The starting design is a 72-residue minibinder whose four helices lie along a largely helical surface of its target, an OmpH family outer membrane protein from Pseudomonadota.

Target: MEKNVFRFLKVTFAALAFTLPTLAMAQGKIAVVNLQEAILQTDIAQKRLTEVRNQEDYKADKAEFDKLKKEFDQLVQKFQKDAAVMSQEQQVAARQKLANKQSDLEHVTGKLQQAEQGAGQGLLQEMSPRVQEVLRELITTEGIGLLLQRSSVIHADAGYSITAKVTDKLNQMPAE

Starting design: MSSAELAAVLTPDELARLRRLMKIIDFLSQDEPSVDSWIESFALDPEVNGKVQRYWDEKLAEFFGPDGRRRR

Backbone model:
Amino acid sequence: MEKNVFRFLKVTFAALAFTLPTLAMAQGKIAVVNLQEAILQTDIAQKRLTEVRNQEDYKADKAEFDKLKKEFDQLVQKFQKDAAVMSQEQQVAARQKLANKQSDLEHVTGKLQQAEQGAGQGLLQEMSPRVQEVLRELITTEGIGLLLQRSSVIHADAGYSITAKVTDKLNQMPAE
Amino acid sequence: MSSAELAAVLTPDELARLRRLMKIIDFLSQDEPSVDSWIESFALDPEVNGKVQRYWDEKLAEFFGPDGRRRR
Repeated sequence: MEKNVFRFLKVTFAALAFTLPTLAMAQGKIAVVNLQEAILQTDIAQKRLTEVRNQEDYKADKAEFDKLKKEFDQLVQKFQKDAAVMSQEQQVAARQKLANKQSDLEHVTGKLQQAEQGAGQGLLQEMSPRVQEVLRELITTEGIGLLLQRSSVIHADAGYSITAKVTDKLNQMPAE
Repeated sequence: MSSAELAAVLTPDELARLRRLMKIIDFLSQDEPSVDSWIESFALDPEVNGKVQRYWDEKLAEFFGPDGRRRR
């Protein structure tokens, strides 16, 4: 008779044990973040771009860019206007002049683009400790059980994104 | 000049280079570009965009990786 009571208790404990894994599988929210986007949308990022554009090397390259762009636009307009009345030899010469100017413009444009992208890459590296701190805070306060990088995700609806929240938190942090 | 007019006088390769260049020129000509424009500038250069993506993938792996030191 007492053995039957123990058998019922074993069954009861076994049933409770089967429910414990279900509770342990209750996970927090799923979230997705684009850290590059989050950082580059900050006030610090906008300020960094302005600082790069105020550097003397950048301003010198920008002046050359502005000159070459104006010359390129003038060559294009002239070619458009005159193409129908040009001889074949004149068209070849005009295309060569346009190609040469385009190459010059591509070179200086590349320097300006590298400067701005280099500043952005530097900012991404500099912000890493602040981002780590913000992510730890958001994981805790938002109850996030799984956080994915946007680059690892084929698709997520906007409601999964914490990118804007990361930006807001980064903007609230003291400047360093 | 419209794209159709340029296509009449340029090779397909020349036109593709010019269109890419014109997008970069539009960005660099903005006096105060939006941050969205700055983000887009990385996409105009796939090599730079790829380096940025790899940097953050590697950095996050270090931060949240199995070694545990950086998660603390």

Binder helix 1 sits by target Phe79 and Arg95, and helix 2 covers Phe65, Phe72 and Leu105. Helix 3 rests around target Leu40, while helix 4 runs past Leu124 and Val131. All structures and binding effects here are computed, and would take experiments to confirm. Each mutant is made from and compared with the reference, the best design so far.

## Ile39 to Leu

Binder Ile39, in helix 3, rests against target Glu37 and Leu40. With Leu, the mutant ranks about the same. Leu keeps both contacts, so the different branching seems unimportant.

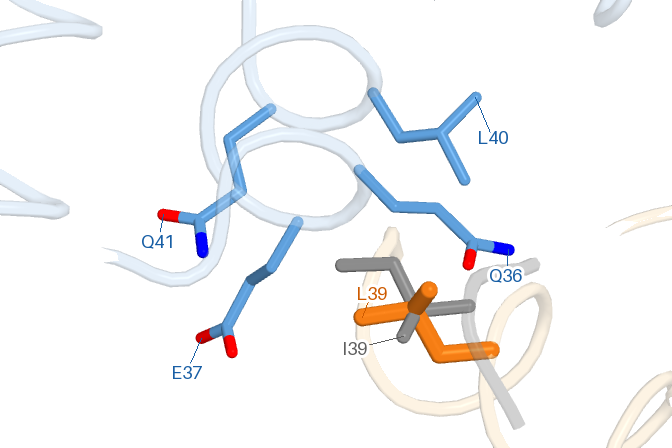
Ile39 to Leu near target Glu37 and Leu40, with the old side chain gray, the new one orange and target residues blue. Dashes in these pictures mark polar contacts in a single prediction; the text goes by what most predictions agree on, which may be fewer bonds.

## Asp45 to Ser

Binder Asp45, in a loop, grazes target Gln113 and Gln117. Changing it to Ser leaves predicted binding essentially unchanged. Ser is equally peripheral, suggesting that the charge contributes little.

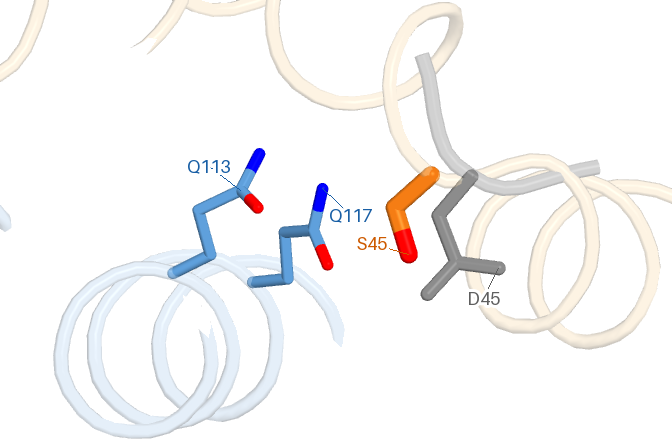
Asp45 to Ser beside target Gln113 and Gln117.

## Ile39 to Arg

Binder Ile39, against target Glu37 and Leu40, now becomes the positively charged Arg. The mutant scores level with the reference. Arg touches Glu37 without forming a salt bridge and leaves Leu40, so this position appears tolerant.

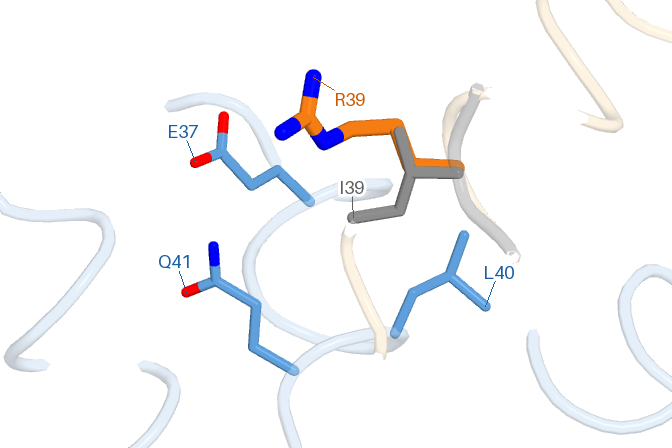
Ile39 to Arg with target Glu37, Leu40 and Gln41.

## Phe27 to Tyr

Binder Phe27, in helix 2, lies against target Glu116. The Tyr mutant is predicted to bind far more tightly and becomes the reference. Tyr keeps the packing and adds a hydrogen bond to Glu116. A hydroxyl is a good donor for a carboxylate, which probably explains the gain despite some contacts lost elsewhere.

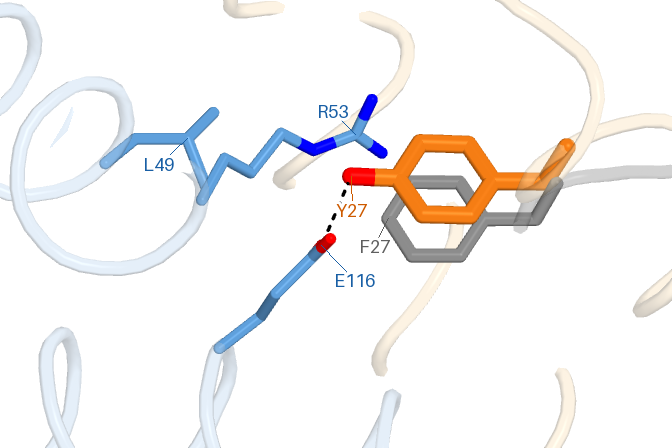
Phe27 to Tyr among target Leu49, Arg53 and Glu116.

## Ser41 to Arg

Binder Ser41, in helix 3, makes a backbone hydrogen bond to target Gln117. With Arg, predicted binding is weaker, so Ser stays. Arg finds no stable partner and the bond is lost; the site may suit a small, neutral residue.

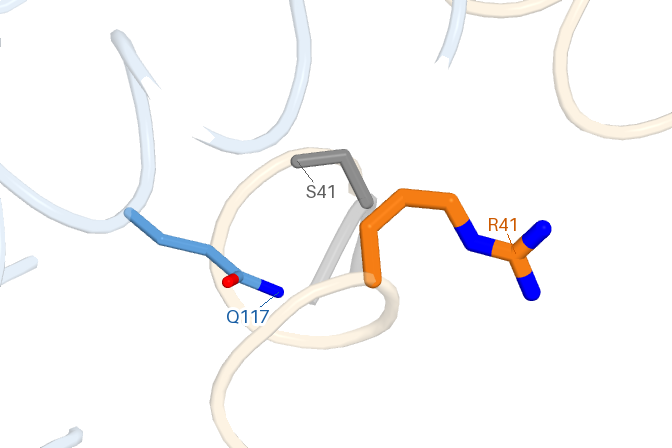
Ser41 to Arg beside target Gln117.

## Glu14 to Tyr and Pro33 to Tyr

Binder Glu14, in helix 2, brushes target Arg95, and loop residue Pro33 leans on target Arg53. With both changed to Tyr, the mutant ranks far worse and is dropped. It cannot be placed reliably on the target, so contacts offer no explanation and neither change can be singled out.

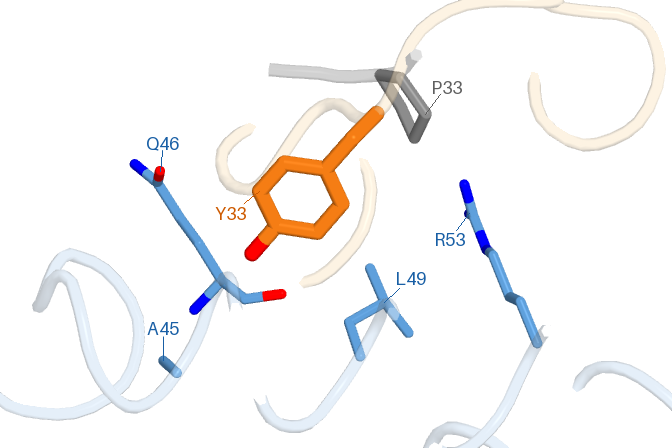
Pro33 to Tyr with target Gln46, Leu49 and Arg53.

## Val35 to Gly and Ile39 to Leu

In binder helix 3, Val35 touches target Gln41 and Gln46, and Ile39 touches target Leu40 and Gln41. The mutant with Gly35 and Leu39 scores above the reference, and both changes carry forward.

Gly35 makes only glancing contact, Leu39 meets target Gln36, Glu37 and Leu40, and binder Asp36 gains a hydrogen bond to Gln41 while nearing the like-charged Glu37. Less bulk may let the helix settle differently. Leu39 alone is neutral in the starting design, which points to Gly35 or the combination.

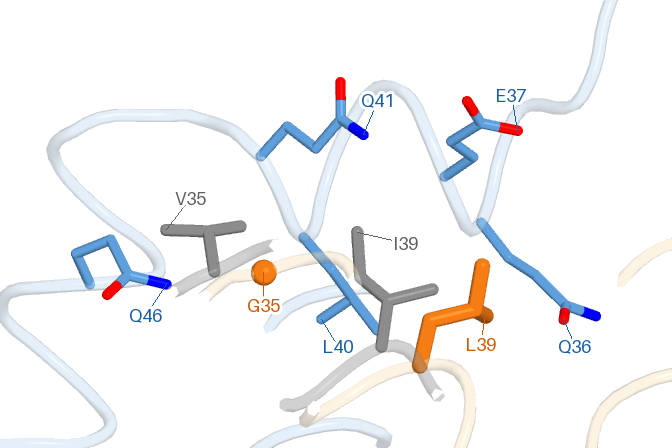
Val35 to Gly and Ile39 to Leu near target Glu37, Leu40 and Gln41.

## Ser41 to Asp

Binder Ser41 now only skims target Gln113 and Gln117. With Asp, the mutant is predicted to bind far more weakly, and Ser again stays. Asp forms hydrogen bonds to both glutamines but brings its charge close to target Glu116. Repulsion may outweigh those bonds, although Arg also ranks worse here, so small size and neutrality may be the broader need.

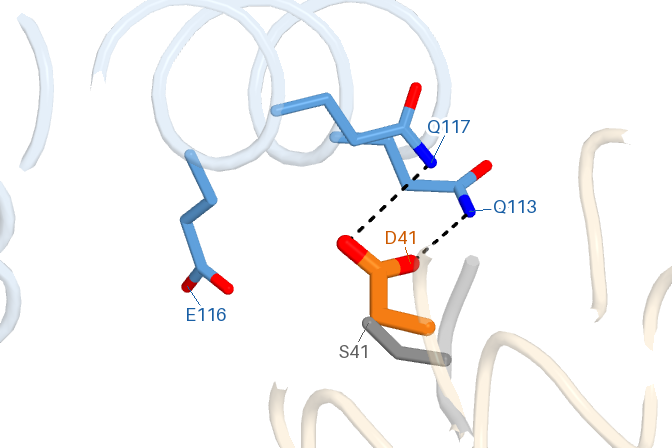
Ser41 to Asp among target Gln113, Glu116 and Gln117.

## Arg17 to Met and Leu28 to Lys

In binder helix 2, Arg17 forms a salt bridge with target Glu106, and Leu28 nestles among target Phe65, Thr109 and Leu112. With Met17 and Lys28, the mutant scores far below the reference and is set aside. No dependable bound arrangement emerges. Removing the salt bridge or putting a charge in a hydrophobic patch could each be responsible.

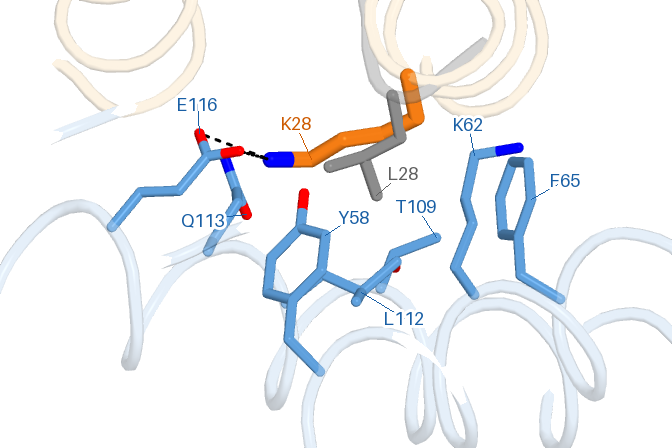
Leu28 to Lys with target Phe65, Thr109 and Leu112.

## Glu5 to Asp

Binder Glu5, in helix 1, contacts target Gln80. Shortening it to Asp leaves the ranking about the same, so Glu stays. Asp keeps the contact and adds a hydrogen bond to Gln80, perhaps worth little where water competes.

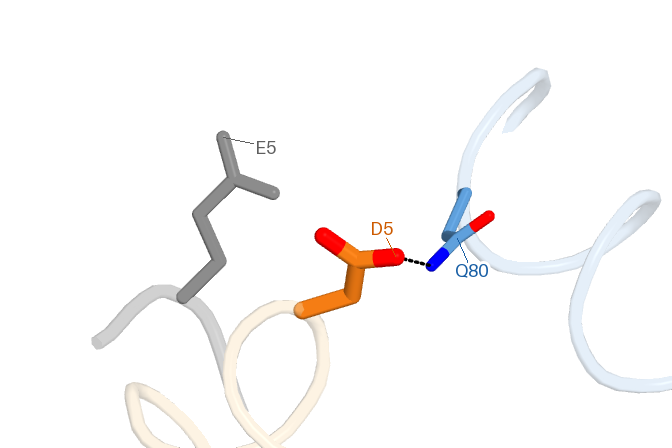
Glu5 to Asp beside target Gln80, with the old binder laid onto the new pose.

## Leu10 to Tyr

Binder Leu10, in a loop, lightly touches target Arg95. Predicted binding is similar with Tyr, and the reference stands. The ring makes no lasting target contact, so its extra surface apparently goes unused.

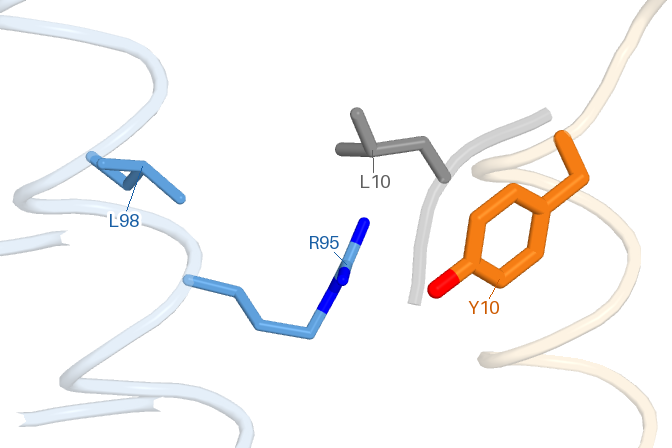
Leu10 to Tyr near target Arg95 and Leu98.

## Val9 to Leu and Tyr27 to Arg

Binder Val9, in helix 1, makes a backbone hydrogen bond to target Arg95, while Tyr27 holds target Glu116 by packing and a hydrogen bond. With Leu9 and Arg27, predicted binding is far weaker, and neither is kept.

Leu9 retains its bond and reaches target Gln91. Arg27 forms a salt bridge with Glu116 but sits near target Arg53. That repulsion and the lost ring are plausible causes, though the changes are not tested separately.

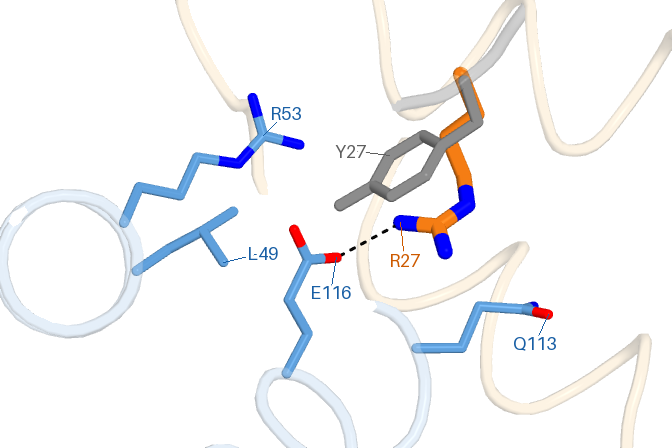
Tyr27 to Arg with target Arg53 and Glu116.

## Ser2 to Ile

Binder Ser2, near the amino terminus, makes slight contact with target Gln80. The Ile mutant ranks better and becomes the reference. Ile itself remains peripheral, but binder Ser3 and Leu6 now press against Gln80, with Ser3 adding a backbone hydrogen bond. The benefit may be indirect, through a repositioned terminus.

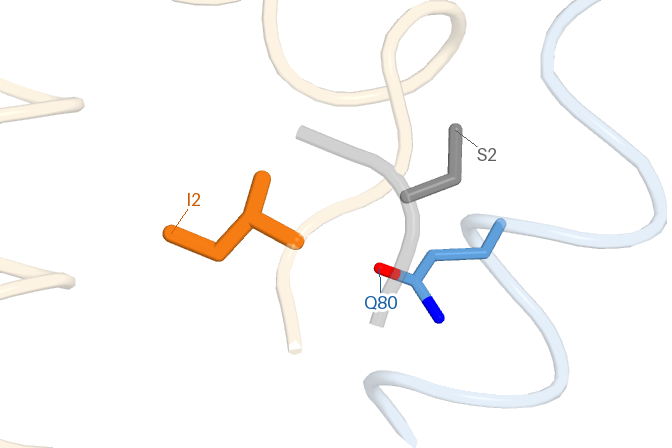
Ser2 to Ile beside target Gln80.

## Met1 to Ser

Binder Met1 just reaches target Gln80. With Ser, the mutant scores about the same, so Met remains. Ser is similarly marginal, suggesting that this side chain matters little.

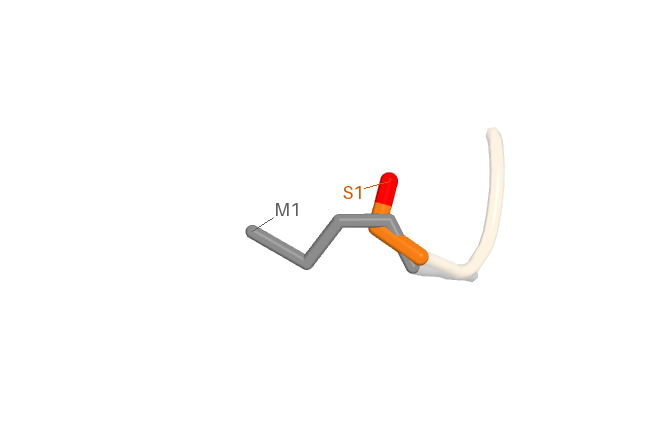
Met1 to Ser, with no target residue close enough to be drawn.

## Phe63 to Trp

Binder Phe63, in helix 4, sits on target Val131 and Gln132. The Trp mutant is predicted to bind more tightly and becomes the reference. Trp keeps those contacts, extends to target Ser128 and Leu135, and makes a backbone hydrogen bond to Arg136. The larger ring probably covers this partly hydrophobic surface more fully.

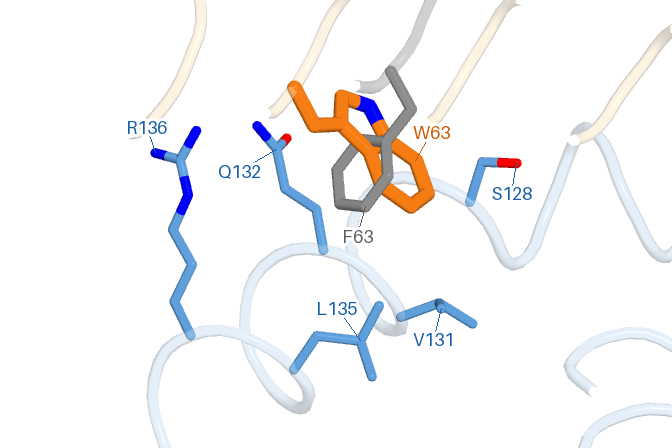
Phe63 to Trp among target Ser128, Val131, Gln132, Leu135 and Arg136.

## Trp38 to Ile and Asp57 to Thr

Binder Trp38, in helix 3, spans target Leu40, Ala45, Leu49, Glu116 and Gly120. Asp57, in helix 4, forms a hydrogen bond with target Gln149. With Ile38 and Thr57, the mutant ranks worse and is not kept. Ile38 misses Ala45, Thr57 has no steady partner, and binder Tyr27 loses its hold on Glu116. Any of these losses could contribute.

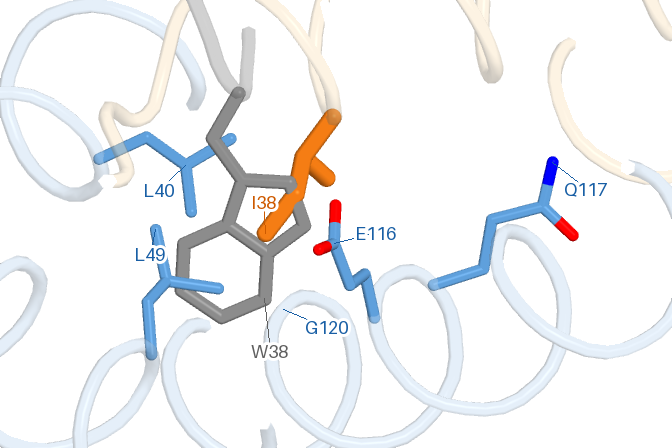
Trp38 to Ile near target Leu40, Leu49, Glu116 and Gly120, with the old binder laid onto the new pose.

## The resulting design and the target's preferences

The best design overall is the Phe63 to Trp mutant, which also carries Ser2 to Ile, Phe27 to Tyr, Val35 to Gly and Ile39 to Leu. It ranks far better than the start, with a confidently predicted interface.

Final design: MISAELAAVLTPDELARLRRLMKIIDYLSQDEPSGDSWLESFALDPEVNGKVQRYWDEKLAEWFGPDGRRRR

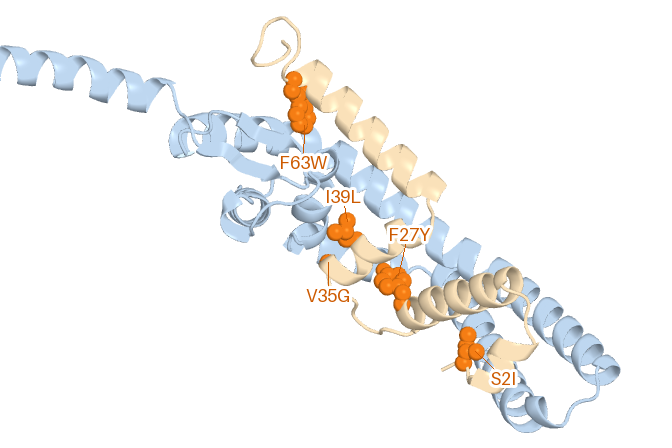
The final complex, with the target pale blue, the binder pale orange and side chains that differ from the start as orange spheres.

The predictions favor a long hydrophobic face with well-placed polar groups. The clearest preferences on the binder are Tyr27, offering a ring and a hydrogen bond to target Glu116, and Trp63, a large aromatic over target Val131 and Leu135. They also favor Gly35 paired with Leu39, a hydrophobic Ile2, and a small, neutral Ser41.

Binder Leu28 and Trp38 on their hydrophobic patches, Arg17 opposite target Glu106, Pro33 against target Arg53 and Asp57 at target Gln149 look worth preserving, though that evidence comes from paired changes. Binder positions 1, 5, 10, 39 and 45 tolerate the substitutions tried. The predictions argue against either charge at position 41 and, less certainly, against a positive charge at 27 or 28.